Designing a nanobody against a RelE/ParE family toxin

A phenylalanine on a beta strand, close to a glutamate, marks the site considered here on a type II toxin-antitoxin system RelE/ParE family toxin from Polaribacter. The binder is a nanobody, numbered sequentially rather than by an antibody scheme. All structures and binding effects described here are computed, not measured.

Target: MVTSISIVWSDKAKADLRYIHDRILDRTKSRNNAKNVKLDILHASKNIEFVEQYQVDEFLGKPFRRIIVRHFKLIYFVESKSSIIILEVFDSYRNPIEIRR

Starting nanobody: QVQLVESGGGLVQPGGSLRLSCAASGFTVSKAIMSWVRQAPGEGFEWVSSITRSGKVSDGDSAKGRFTTSRDDAKNTLYLQMSNLQPEDTGVYYCATLRRTPSNSFSMSWGQGTQVTVSS

In silico complex, binder last:
């Protein structure tokens, strides 16, 4: 069993998470709903037990993989068997390549 | 300040070769994950290749054994050697970096790109 995987968030991904939280708060007026969405996304990243656990992203290809949480997509980069980087988090109704610009 | 300057693009006939360079400053390329990404006219970005901090190269479908990614640590420069170029390889080629920051994060930066045009 691989007992340790380094999971590090990029500055972009941290900003994405903040944006998602703030947008949900603004749209729903619910601090609890915004918090729960943020926590679900954070929890999903912590549940990665091996680097190839989730599907390769069909738009970006290897070494990029994706996790779906509610209607949000987390994109991560596999650097090694013990190291991944969370690159961005976005609404799955938006193409990450278009919004990355 | 972090800067990435791509060069080596140009007009080439099908079957031709080009070597792209990405001169980096403000950070050490061997301590970052370096990538080539391209964008064809009217399309989204396509990942071409990456080289990890340990020197492991991963190639995307577009490379298909035709492109070779390498790094010259003494010159702090990333290279993409392209051969047997075809019209569908036309696009702007970007150098991108993921660098570890003091705040235990990764920062991503892109260059301005270099144009590659494959046309008879």
């Amino acid at each position: 069993m691989v007992t340790s995987i380094s999971i590090v968030w990029s500055d972009k991904a941290k900003a994405d998470l903040r944006y998602i939280h703030d947008r949900i708060l603004d749209r729903t007026k619910s601090r609890n709903n915004a918090k729960n969405v943020k926590l679900d996304i954070l929890h999903a990243s912590k549940n990665i037990e091996f680097v190839e656990q989730y599907q390769v992203d069909e738009f970006l290809g290897k070494p990029f993989r994706r996790i779906i949480v509610r209607h949000f997509k987390l994109i991560y980069f596999v650097e090694s068997k013990s190291s991944i980087i969370i690159l961005e988090v976005f609404d799955s109704y938006r193409n990450p390549i278009e919004i990355r610009r | 300040q972090v800067q990435l300057v791509e060069s080596g693009g140009g007009l080439v006939q099908p079957g031709g070769s080009l070597r792209l360079s990405c001169a980096a400053s403000g950070f050490t390329v061997s301590k970052a994950i370096m990538s080539w990404v391209r964008q064809a006219p009217g399309e989204g970005f396509e990942w071409v290749s990456s080289i990890t901090r340990s020197g492991k190269v991963s190639d995307g479908d577009s490379a298909k054994g035709r492109f070779t990614t390498s790094r010259d640590d003494a010159k702090n420069t990333l290279y993409l050697q392209m051969s047997n170029l075809q019209p569908e390889d036309t696009g702007v080629y970007y150098c991108a970096t993921l660098r570890r920051t003091p705040s235990n994060s990764f920062s991503m930066s892109w260059g301005q790109g270099t144009q590659v045009t494959v046309s008879s």

Each round makes substitutions in the working design, the best nanobody so far, and is judged against it.

Round 1. What does R53S/N104G/M108Y do? In CDR2, R53 forms a salt bridge with target E79. In CDR3, N104 grazes target V8 and K14, while M108 has no lasting contact.

Prediction: The set is computed to be unfavorable, with no reliable placement on the toxin. Losing the salt bridge may matter, but the three effects cannot be separated.

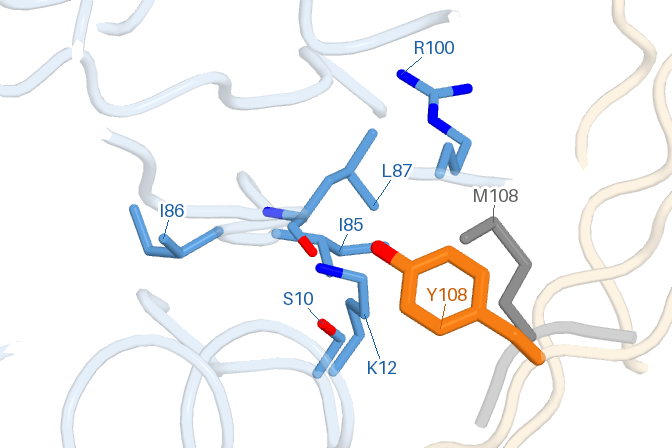
M108Y, overlaid on the earlier pose near target K12, I85 and L87, with the old side chain gray, the new one orange and target residues blue. Here and below, any dashes link polar atoms that lie close in one sampled model; only those that persist from model to model count as bonds in the text.

Round 2. What about R53A alone, at the arginine paired with target E79?

Prediction: This too is computed to be unfavorable, and the pose is uncertain. Alanine has neither the charge nor the reach to pair with glutamate, which suggests that the bridge helps anchor CDR2.

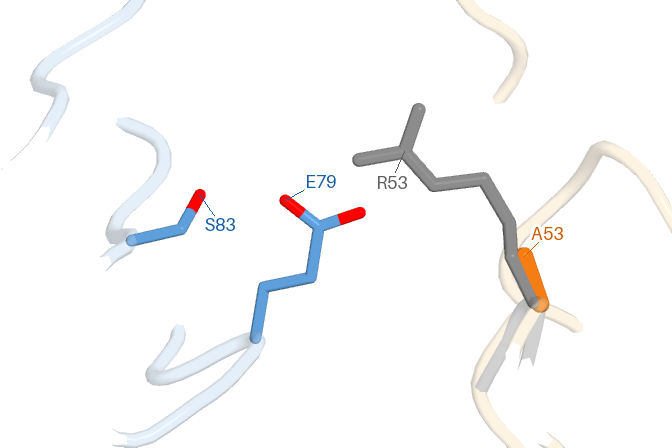
R53A with target E79 and S83.

Round 3. How does S103G/N104H/S105E fare in CDR3? S103 brushes target K14, N104 brushes V8 and K14, and S105 hydrogen-bonds to D11 and the backbone of W9 and D11.

Prediction: The computed effect is unfavorable, leaving no dependable pose. E105 might repel target D11, though either other substitution could contribute.

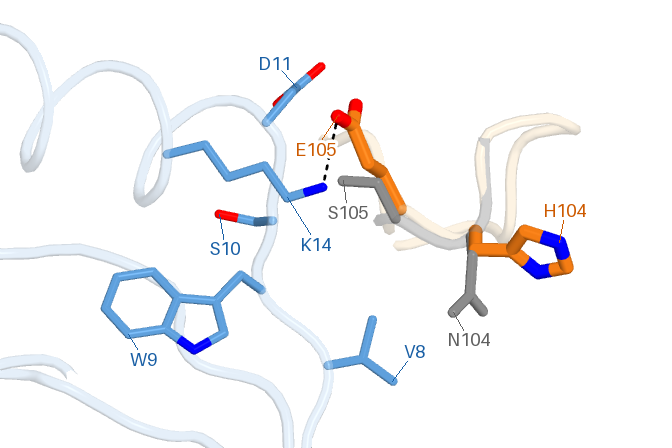
S105E and N104H with target V8 through D11 and K14.

Round 4. CDR3 residue L98 rests against target I85 and L87. What follows from L98K?

Prediction: Lysine is computed to be unfavorable, and the binder finds no clear position. Burying a charge against these hydrophobic residues is probably costly.

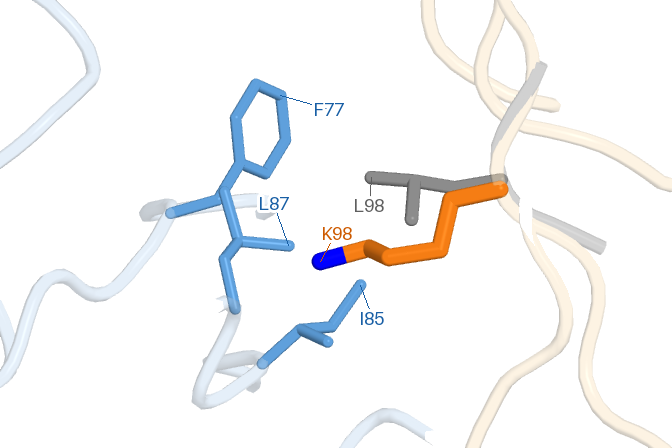
L98K, overlaid on the earlier pose, with target F77, I85 and L87.

Round 5. What does T101F do, where the CDR3 threonine only skims target D11?

Prediction: It is computed to be unfavorable, without a trustworthy pose. A large ring may fit poorly beside aspartate, but so faint a starting contact explains little.

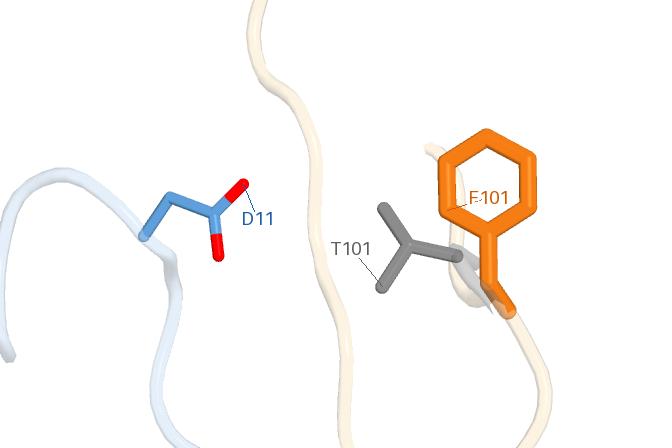
T101F, overlaid on the earlier pose, with target D11.

Round 6. T52 in CDR2 lies against target E79. What is the effect of T52V?

Prediction: Valine is computed to be favorable and enters the working design. It touches target F77 as well as E79, although S105 loses its bonds to the backbone of W9 and D11. Exchanging a hydroxyl for a methyl keeps the shape and plausibly suits the aromatic ring.

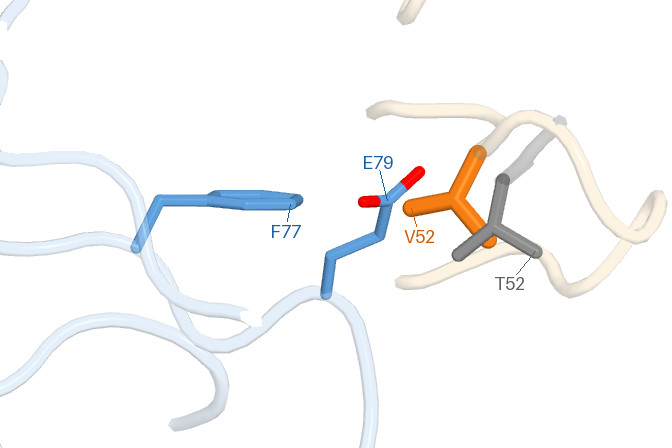
T52V with target F77 and E79.

Round 7. S105 still hydrogen-bonds to target D11. How does S105N fare?

Prediction: The substitution is computed to be strongly unfavorable. No convincing pose emerges, so the contacts offer no explanation.

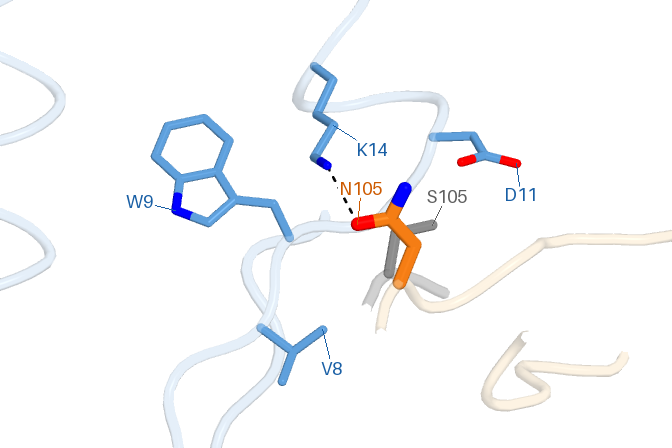
S105N with target V8, W9, D11 and K14.

Round 8. What happens with S58L, at a CDR2 serine that contacts target P63?

Prediction: The change is computed to be favorable and is carried forward. Leucine keeps P63 and also reaches target F77, probably covering hydrophobic surface that serine leaves open.

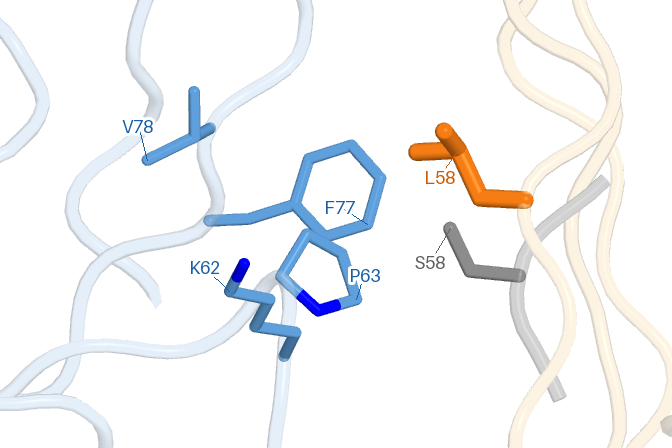
S58L with target K62, P63, F77 and V78.

Round 9. With L58 in place and S105 bonded to target D11, what does S105N do?

Prediction: It is computed to be unfavorable, though less severely than before. N105 hydrogen-bonds to target D11 and K14 and leans on K14. These added contacts do not explain the decline.

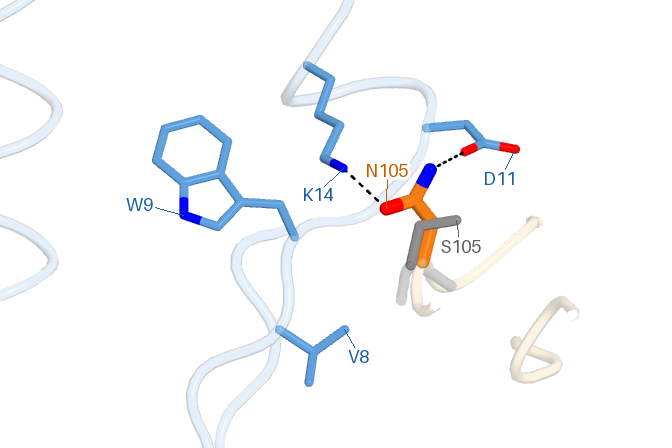
S105N in the L58 background, with target V8, W9, D11 and K14.

Round 10. M108 has no steady partner on the toxin. What comes of M108E?

Prediction: Glutamate is computed to be about neutral and is not kept. It just reaches target K12, perhaps too loosely for the opposite charges to help.

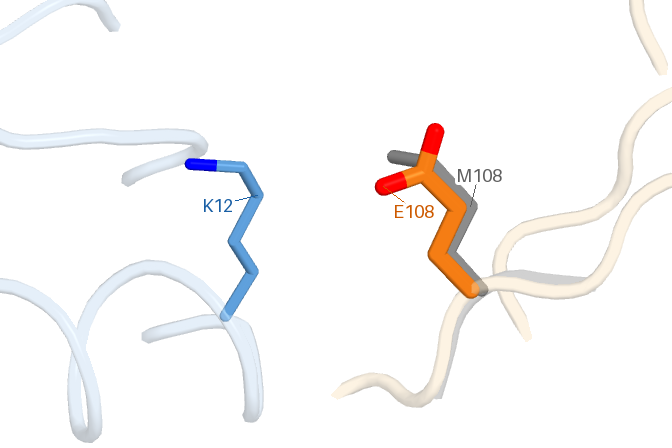
M108E with target K12.

Round 11. What does V52L/R53K/L58D do in CDR2? V52 contacts target F77 and E79, R53 holds E79 by a salt bridge and a backbone hydrogen bond, and L58 covers P63 and F77.

Prediction: Together they are computed to be strongly unfavorable, with no reliable pose. Aspartate against a hydrophobic patch, a bulkier residue at 52 and a shorter cation at 53 are all plausible causes.

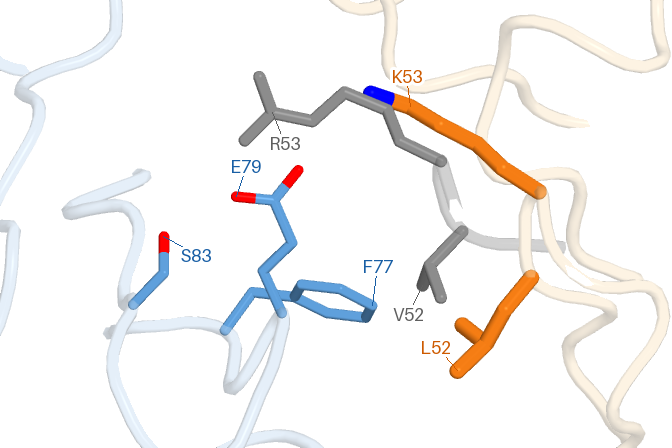
V52L and R53K with target F77, E79 and S83.

Round 12. V57 in CDR2 makes no lasting target contact. How does V57I compare?

Prediction: The computed effect is essentially neutral, so valine stays. Isoleucine also remains clear of the toxin, which likely explains the indifference.

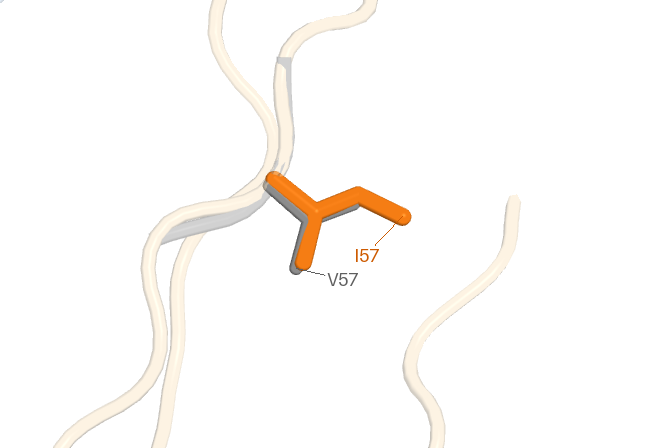
V57I, with no target residue near enough to draw.

Round 13. What is the effect of S50T, where the CDR2 serine sits against target F77?

Prediction: Threonine is computed to be unfavorable. It still meets F77, but binder R53 loses its backbone hydrogen bond to target E79. The extra methyl may nudge CDR2 out of position.

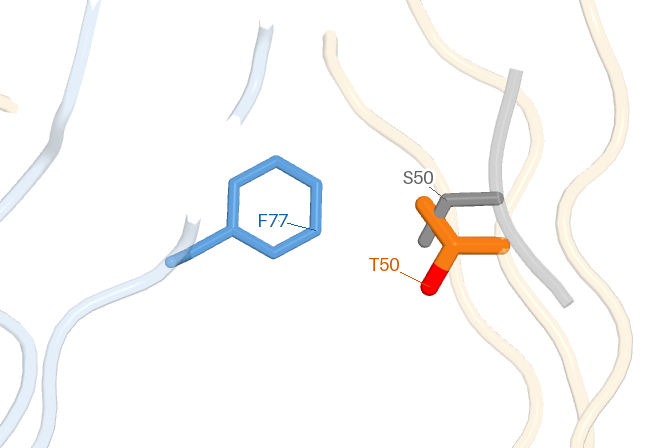
S50T with target F77.

Round 14. How does P102S/S105N/M108E fare in CDR3? Neither P102 nor M108 steadily touches the toxin, and S105 hydrogen-bonds to target D11.

Prediction: The combination is computed to be favorable, and all three substitutions join the working design. N105 hydrogen-bonds to target K14 and the backbone of D11, and E108 makes a backbone hydrogen bond to D11. Binder N104 gains a backbone bond to K14, and S107 a bond to D11. S102 makes no steady contact, but removing proline may let the loop resettle. Neither S105N nor M108E helps alone, and P102S is untested alone, so the credit belongs to the set.

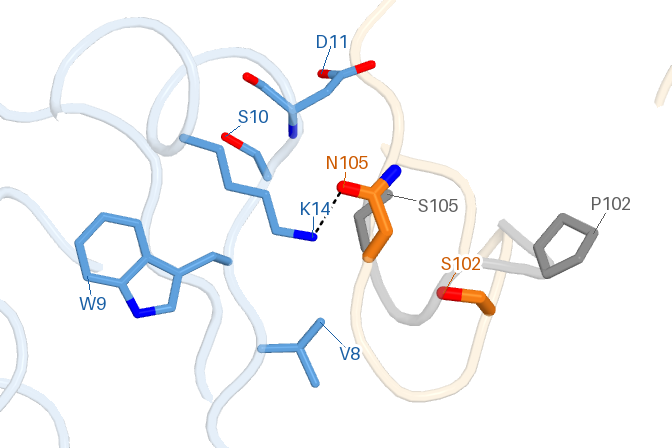
S105N and P102S with target V8 through D11 and K14.

Round 15. N105 now bonds to target K14 and the D11 backbone. What does N105Y do?

Prediction: The result is computed to be unfavorable. Tyrosine lies against K14 without those hydrogen bonds, and binder N104 loses its backbone bond to K14. The ring seems to disrupt a polar network.

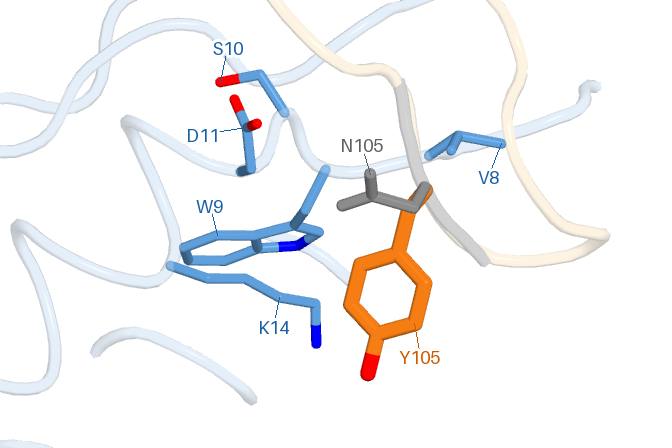
N105Y with target V8 through D11 and K14.

Round 16. F106 in CDR3 nestles against target V8, S10 and I85, and its backbone pairs with that of W9 and D11. What follows from F106Y?

Prediction: Tyrosine is computed to be unfavorable. The local contacts persist, but framework W47 loses touch with target K62, and R53 loses its backbone bond to target E79. Accommodating the hydroxyl may shift the whole binder.

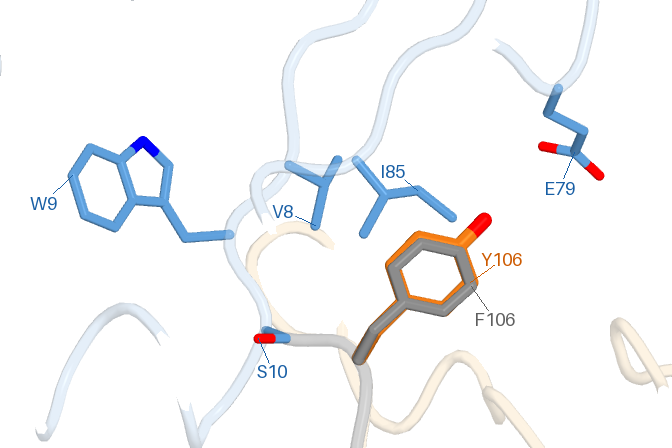
F106Y with target V8, W9, S10, E79 and I85.

The best design carries T52V/S58L/P102S/S105N/M108E. It is computed to be far more favorable than the start, with moderate confidence in the modelled interface.

Final nanobody: QVQLVESGGGLVQPGGSLRLSCAASGFTVSKAIMSWVRQAPGEGFEWVSSIVRSGKVLDGDSAKGRFTTSRDDAKNTLYLQMSNLQPEDTGVYYCATLRRTSSNNFSESWGQGTQVTVSS

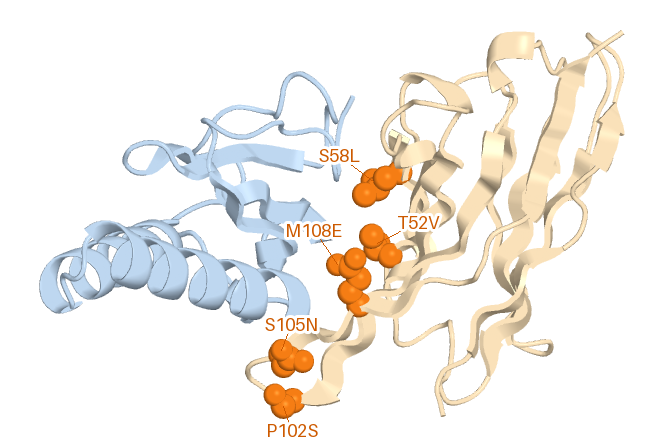
The final complex, with the target pale blue, the binder pale orange and side chains that differ from the start as orange spheres.

Against this toxin, the predictions favor hydrophobic cover around target F77 and P63: valine at binder position 52 and leucine at 58, alongside I33, W47 and a small serine at 50. They favor arginine at 53 for target E79, leucine at 98 for target L87, and phenylalanine at 106, its ring against target V8 and I85 and its backbone paired with W9 and D11. Target D11 and K14 are best met by hydrogen bonds from binder residues 104, 105, 107 and 108, with N105 favored only in the company of S102 and E108. The predictions discourage removing the charge at 53, adding one at 98, placing aromatic rings at 101 or 105, and even small enlargements at 50 or 106.